User: My starting design is a 63-residue minibinder against a TIR domain-containing protein from Pseudomonadota. How does it sit?

Target: MTHDLFVSYSQPDRNCAFAIVQRLEARGINVWIAPRDVSPSADWAAEIIDAIAGARLMLLIFSGSSNESDQVRREVERAVHKQLRILPFRIEDVLPSKSLEYFLSTQHWMDAFPPPLEPHVDRL

Starting design: SDISEAAAIFIAALALLEYRLSKKGGGKLSKEERSKLYEEAMKEVSKAEDKFIKALKEYIKSN

Predicted structure:
């Protein structure tokens, strides 16, 4: 089974990520998001790797916390390796870390980063 | 690209809606004024979401 969208987020952004996912699923988008879609008895790392490989697009919930997340970084690295397009959903006005910028430099999102969001979005 | 721009507009619309729902953002406005601003923000979210979903479905279909 494949999914349209793999959603990458860090734990502090969980509520924001799931709120966005609910809107997308209401519109017929097939989404993979942890921990909801991880099998109960599965190796989580292996399932995440397989989910990224089977996705058509990665939606990256981008914030100060995801910018510092080792798990998000590993998922982004895997997506770049698989040549999966990464679409940033910027919910805070922060710049990518040097390590994320390196992996995202081949994506056109750096040039189309949105204007700074209002600070209150950060508290979803 | 079109999908990236549509995503940015959608996020901005969601941020405005959350601001209008927040008690912090409308403490001095009348109940009627707050309701009107909320409805306007809801319309902007609906419009931006429709555009983003259309762009996303076109991308998925093509890839």
């Amino acid at each position: 089974m494949t999914h349209d969208l793999f959603v990458s987020y860090s734990q502090p952004d969980r509520n924001c990520a799931f709120a966005i996912v609910q809107r997308l699923e209401a519109r017929g988008i097939n989404v993979w998001i942890a921990p909801r879609d991880v099998s109960p008895s599965a190796d989580w790392a292996a399932e995440i790797i397989d989910a990224i490989a089977g996705a058509r697009l990665m939606l990256l919930i981008f914030s100060g916390s995801s910018n510092e997340s080792d798990q998000v970084r590993r998922e982004v690295e895997r997506a770049v390796h698989k040549q999966l397009r990464i679409l940033p959903f910027r919910i805070e006005d922060v710049l990518p870390s040097k390590s994320l910028e390196y992996f995202l430099s081949t994506q056109h999102w750096m040039d189309a980063f949105p204007p700074p969001l209002e600070p209150h979005v950060d508290r979803l | 690209s079109d999908i990236s721009e549509a995503a940015a507009i959608f996020i901005a619309a969601l941020a405005l809606l959350e601001y209008r729902l927040s008690k912090k953002g409308g403490g001095k406005l009348s109940k009627e004024e707050r309701s009107k601003l909320y409805e306007e923000a809801m319309k902007e979210v609906s419009k931006a979401e429709d555009k983003f979903i259309k762009a996303l479905k076109e991308y998925i279909k093509s890839n």

Model: All structures and binding outcomes here are computer predictions, not measurements. The binder lays two helices on the target. On helix 1, I3, A7, F10 and I11 cover the target's hydrophobic strand residues L87 and F89, joined by F52 from helix 2. Also on helix 2, E49 forms salt bridges with target R23 and R27, and D50 with R27. Edits go into the template, meaning the best design so far.

User: Were the binder to carry A8P and D50F, how would it fare?

Model: Likely far worse than the template. Binder A8 rests on target P114 and D50 pairs with target R27, but the edited design has no reliable pose. Proline may distort helix 1, and phenylalanine cannot form a salt bridge, so either could be responsible.

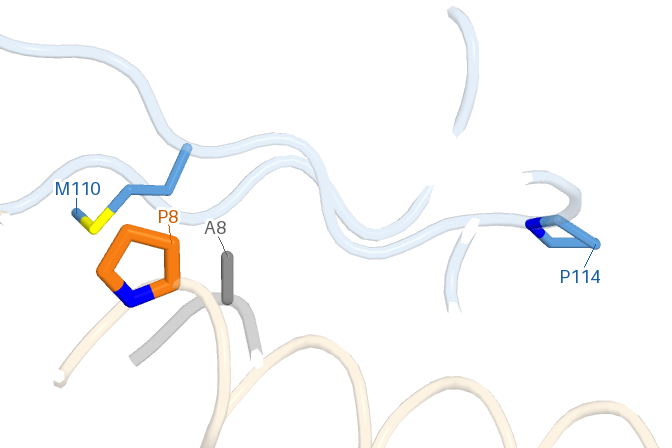
A8P near target M110 and P114, with the old side chain gray, the new one orange and target residues blue. Here and below, any dashes link polar atoms that lie close in one sampled model; the discussion ignores those that don't recur across predictions.

User: With F10L, L14S and L17V, would you call it a stronger or weaker binder?

Model: Much weaker, by prediction. On helix 1, L10 still meets target F89, but S14 loses the leucine's packing on target R23, and V17 loses a faint touch there. Binder F52 also leaves F89, while binder L16 gains target V121 and L124. The smaller side chains probably leave the interface underfilled.

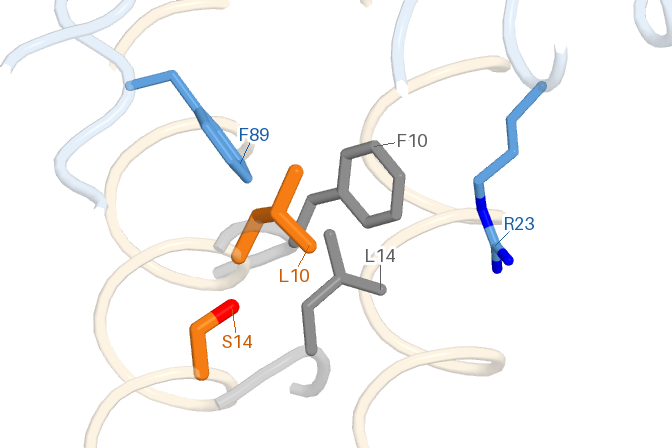
F10L and L14S with target R23 and F89.

User: Would a design with F52H and I60T be preferred over the template?

Model: No, the template is predicted to bind far better. Its F52 nestles among target L24, L87 and F89, while its I60 lies against target D4 and makes a backbone hydrogen bond to target R56. The edited binder cannot be placed with confidence, perhaps because polar histidine suits that oily patch poorly, though threonine may contribute.

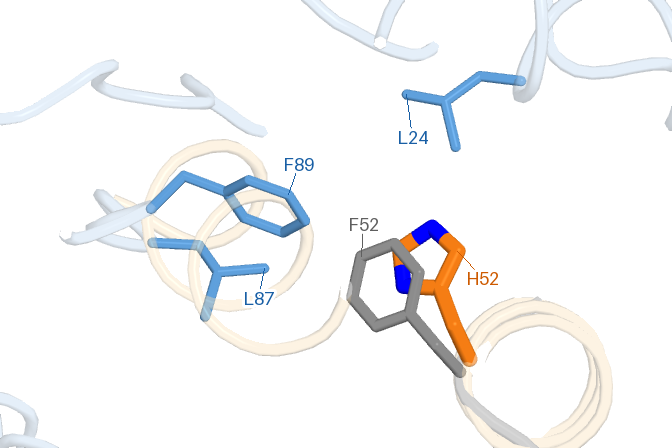
F52H laid onto the template's pose, with target L24, L87 and F89.

User: Do E18P, F52I and I53L weaken or strengthen the association?

Model: They weaken it greatly in the model, leaving no dependable pose. In the template, E18 touches target L124, F52 fills the hydrophobic patch and I53 leans on target R27. Proline could break helix 1, and isoleucine lacks the ring's broad surface, but the effects cannot be separated.

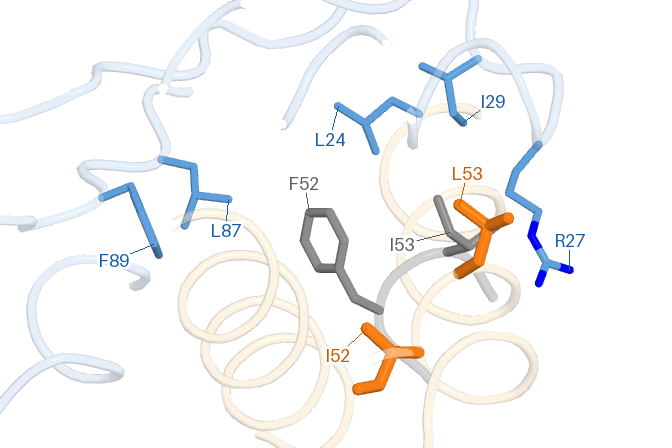
F52I and I53L with target L24, R27, I29, L87 and F89.

User: Do I3K and F52Q reduce the binder's affinity?

Model: Yes, predicted affinity falls sharply, and the binder's placement becomes uncertain. Both original residues cover target L87, one from each helix. A charge and an amide are probably costly to bury on that nonpolar surface.

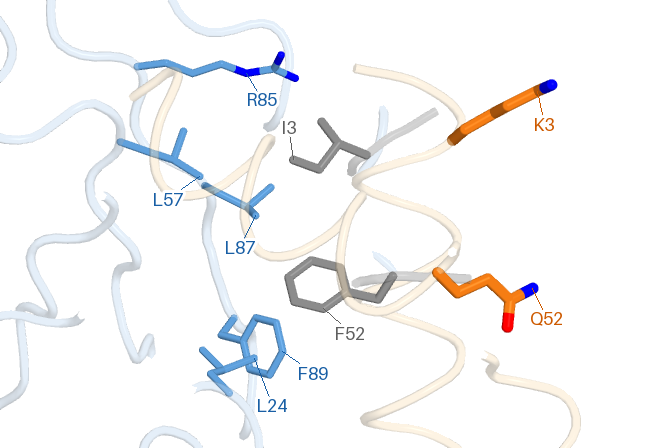
F52Q and I3K overlaid on the template's pose, with target L24, L57, R85, L87 and F89.

User: Would you expect E49K and D50H to destabilise the complex?

Model: Yes, it is likely to be severely destabilised. The binder loses both acids that pair with target R23 and R27, and no convincing pose emerges. Lysine also brings positive charge toward the arginines, so repulsion plausibly compounds the loss.

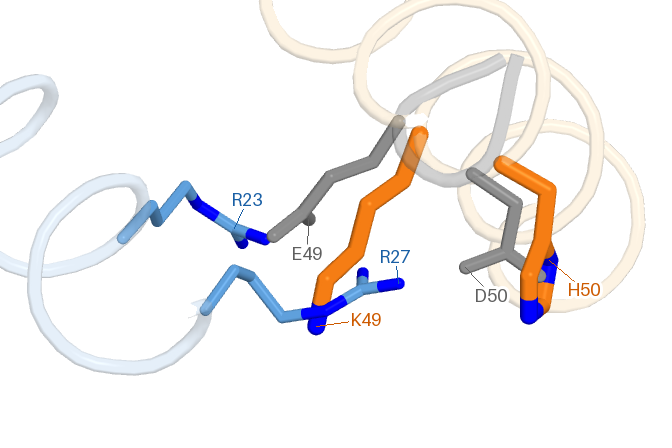
E49K and D50H laid onto the template's pose, with target R23 and R27.

User: How would a binder carrying L14F and D50E fare?

Model: Likely worse than the template. Binder position 14 moves from target R23 to I20, while E50 keeps the salt bridge to target R27. The pose shifts, adding packing of binder E49 on target R23 and binder I60 on target R56. The larger side chains may force a poorer fit, though the contacts show no clear cause.

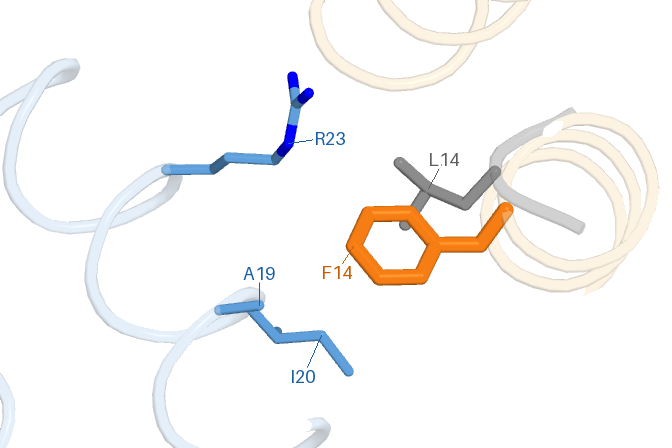
L14F with target A19, I20 and R23.

User: If I3V, E18L and F52Y were made, would the binder be stronger or weaker?

Model: Much weaker, according to the model. With no trustworthy pose, the old contacts with target L24, L87, F89 and L124 cannot be followed. Tyrosine's hydroxyl may be unwelcome in the hydrophobic patch, and valine may cover L87 less well, but no edit is tested alone.

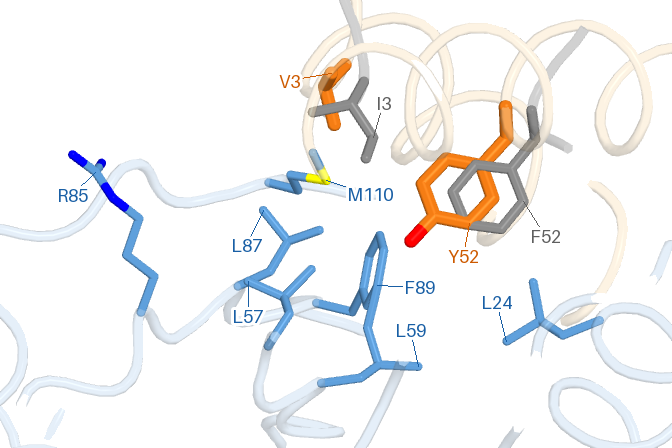
F52Y and I3V with target residues including L24, L57, L87 and F89.

User: Would the design with A8I and I53L be preferred for engaging the target?

Model: No, the template is expected to bind far better. Its A8 meets target P114 and its I53 meets target R27, whereas the new design finds no clear position. Both replacements are hydrophobic, so shape is the likelier problem: isoleucine may crowd a space that suits alanine, or leucine may fit differently against the arginine.

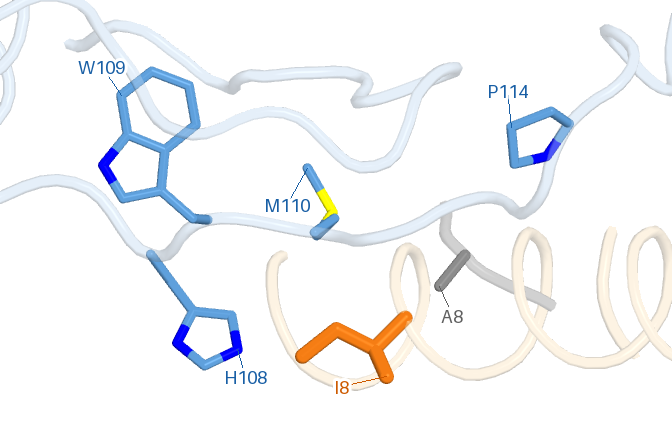
A8I with target H108, W109, M110 and P114.

User: Does combining S4V, F52V and I60S weaken or strengthen the association?

Model: It greatly weakens the predicted association, and the pose is unresolved. Binder S4 only grazes target R85, L87 and A112, so it has little contact to lose. Shrinking F52 in the hydrophobic patch and I60 beside target D4 probably removes useful packing.

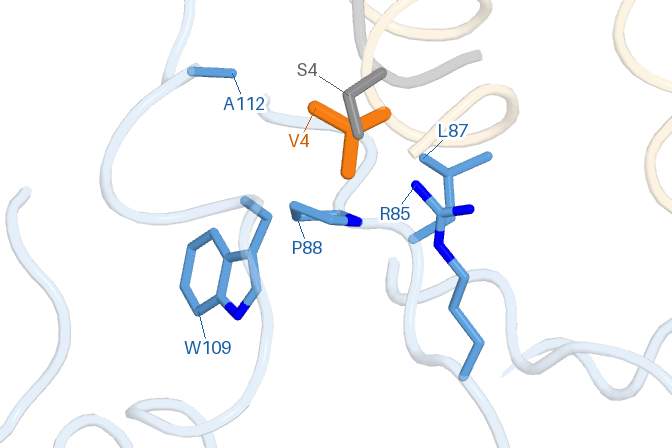
S4V overlaid on the template's pose, with target R85, L87, P88, W109 and A112.

User: Do I53K and N63D reduce affinity for the target?

Model: Yes, computed affinity drops steeply, with no reliable placement. Binder I53 lies along target R27, and the terminal N63 just brushes target R56. Lysine next to R27 could replace nonpolar packing with repulsion, although an effect of the aspartate cannot be excluded.

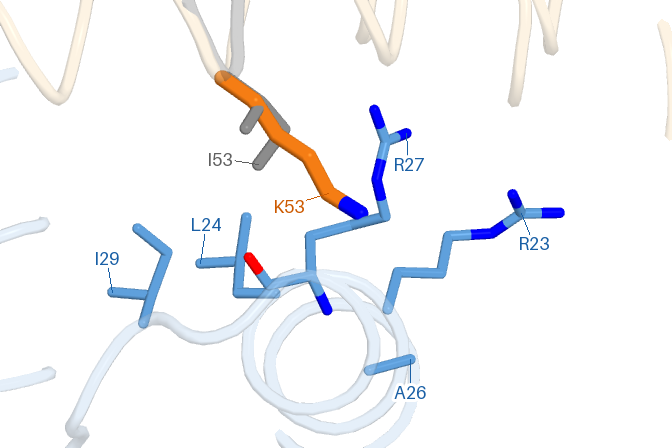
I53K laid onto the template's pose, with target R23, L24, A26, R27 and I29.

User: Would you expect I3F and A15S to destabilise the complex?

Model: Yes, likely by a large margin. Binder F3 keeps target L87 and adds L57, while S15 gives up alanine's packing on target V121 and only skims L117. The pose shifts, and binder I60 gains packing on target R56. The bulky ring may displace helix 1, or serine may suit its nonpolar surroundings poorly; added contacts need not mean a better fit.

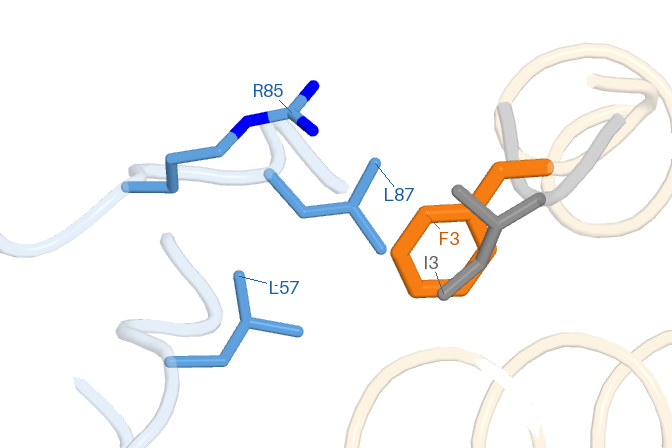
I3F with target L57, R85 and L87.

User: Were the binder to carry S4E, A7G and E18S, how would it compare?

Model: Likely on par with the template, which stays unchanged. Binder E4 turns a glancing contact into a salt bridge with target R85 and packing on A112. However, G7 loses alanine's hold on target L87 and scarcely reaches F89, and S18 leaves target L124. The pose shifts, and the gains and losses may cancel.

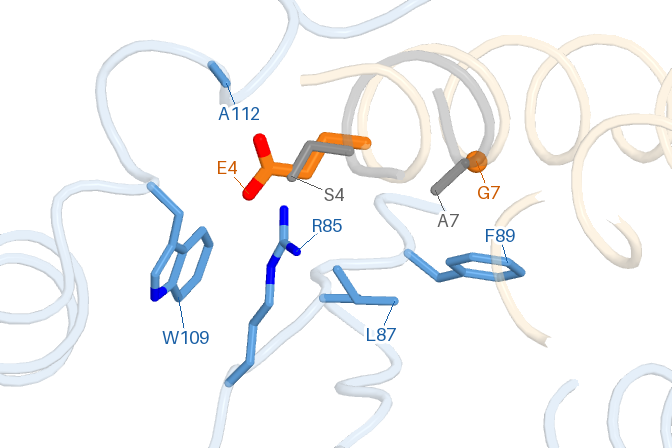
S4E and A7G with target R85, L87, F89, W109 and A112.

User: Would L16M, L29Y and I53V give a stronger or weaker binder?

Model: Stronger, by prediction, and all three edits enter the template. On helix 1, M16 reaches target H120, where leucine had no lasting contact. V53 keeps the packing on target R27, and binder I60 gains packing on target R56. Binder loop position 29 makes no steady contact before or after. Methionine's flexible reach is a plausible explanation, but the credit belongs to the set.

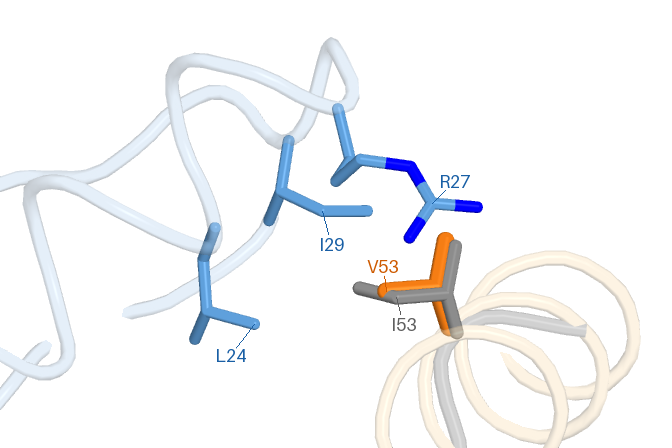
I53V with target L24, R27 and I29.

User: Would a design with S4W and D50Q be preferred over this new template?

Model: No, the template binds better in the model. There, S4 hydrogen-bonds to target R85 and rests on A112, while W4 spreads across target R85, I86, L87 and H108. The pose shifts, Q50 hardly reaches target R27, and binder I60 loses its backbone hydrogen bond to target R56. The new packing apparently fails to repay the lost salt bridge and hydrogen bonds.

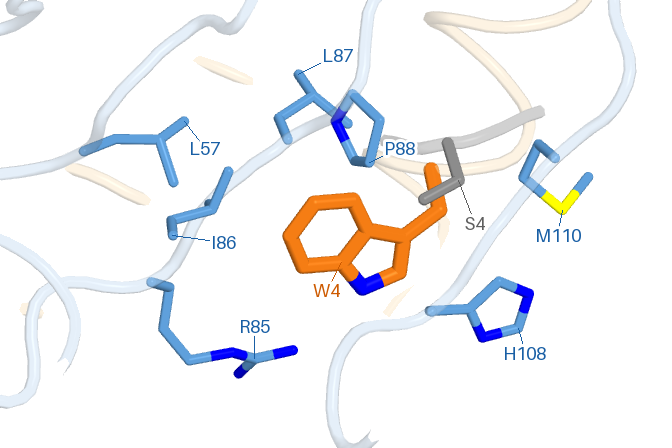
S4W with target residues including R85, I86, L87 and H108.

User: Do I3L and A12R weaken or strengthen the association?

Model: They strengthen the modelled association, so both are carried forward. Binder L3 stays on target L87. Where A12 only brushed target L117, R12 forms a salt bridge with E118 in the same loop. Binder S1 also gains a hydrogen bond to target R85, and F10 gains packing on target R23. The new charge pair probably helps, though leucine may also improve the seating.

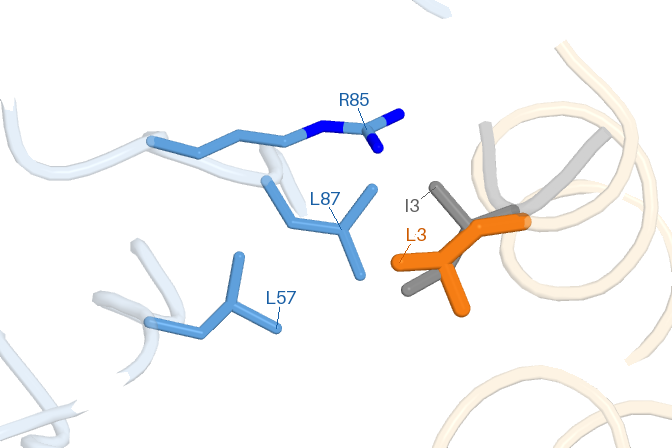
I3L with target L57, R85 and L87.

User: Do S1A, Y19S and D50Q reduce the binder's affinity?

Model: Yes, the predicted reduction is large. A1 cannot keep serine's hydrogen bond to target R85, S19 loses the ring's packing on target H120 and V121, and Q50 gives up the salt bridge to target R27. Binder L14 trades target L124 for I20, and I11 gains target I91, but this seems too little to offset losses at such scattered sites.

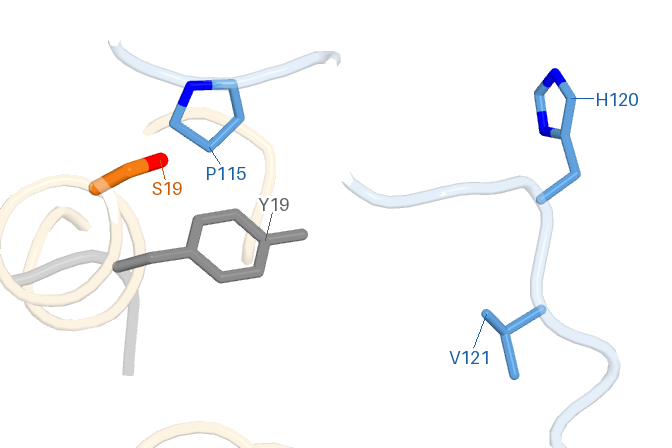
Y19S with target P115, H120 and V121.

User: Would you expect Y19Q and M42E to destabilise the complex?

Model: Yes, it is likely destabilised. On helix 2, E42 gains a salt bridge to target R23 where methionine had no steady contact. Yet Q19 loses target H120 and V121, and again binder L14 leaves target L124 as I11 gains target I91. The tyrosine's packing may be worth more than another charge pair at R23.

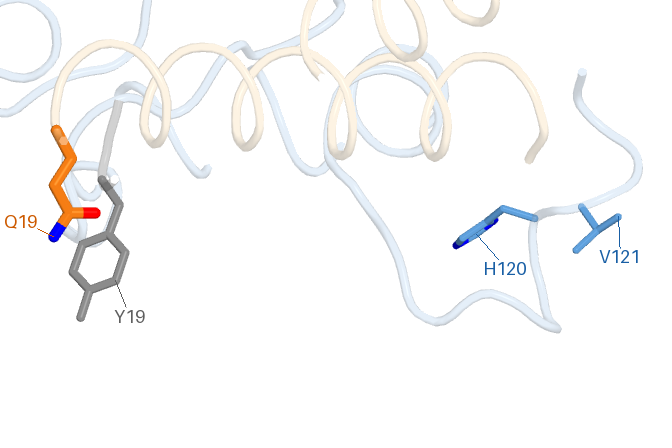
Y19Q with target H120 and V121.

User: Which design is best overall?

Model: The one carrying I3L, A12R, L16M, L29Y and I53V. It is predicted to bind far better than the start, with a confidently modelled interface in which binder M16 now lies against target E118.

Final design: SDLSEAAAIFIRALAMLEYRLSKKGGGKYSKEERSKLYEEAMKEVSKAEDKFVKALKEYIKSN

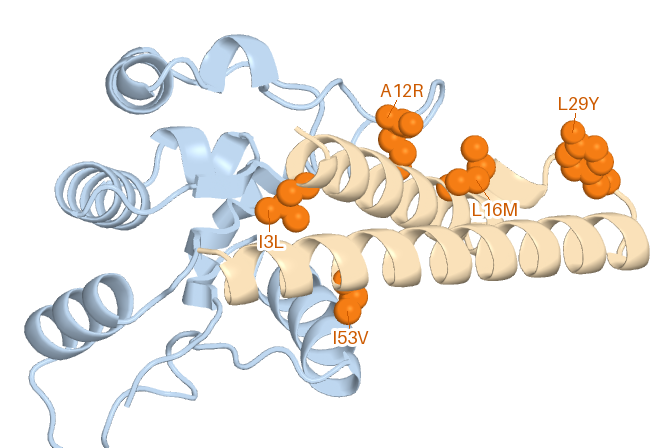
The whole final complex, with the target pale blue, the binder pale orange and side chains that differ from the start as orange spheres.

User: What does this target want from a binder?

Model: The predictions favor a hydrophobic centre with matched charges around it, though the grouped edits make each position's role an inference. Target L87 and F89 are covered by binder L3, A7, F10, I11 and F52, and every design replacing F52 loses its reliable pose.

On helix 2, they favor acidic E49 and D50 facing the target's R23 and R27 patch, a compact nonpolar residue such as valine at 53, and I60 beside target D4 and R56. On helix 1, they favor alanine at 8 and 15, leucine at 14, arginine at 12 and methionine at 16 near target E118, and aromatic Y19 over target H120 and V121. Binder S1 and S4 supply hydrogen bonds to target R85.

They argue against proline in helix 1, polar groups in the hydrophobic centre, lysine facing the target's arginines, and bulky rings at binder positions 3, 4 or 14, which accompany shifted poses and weaker predicted binding.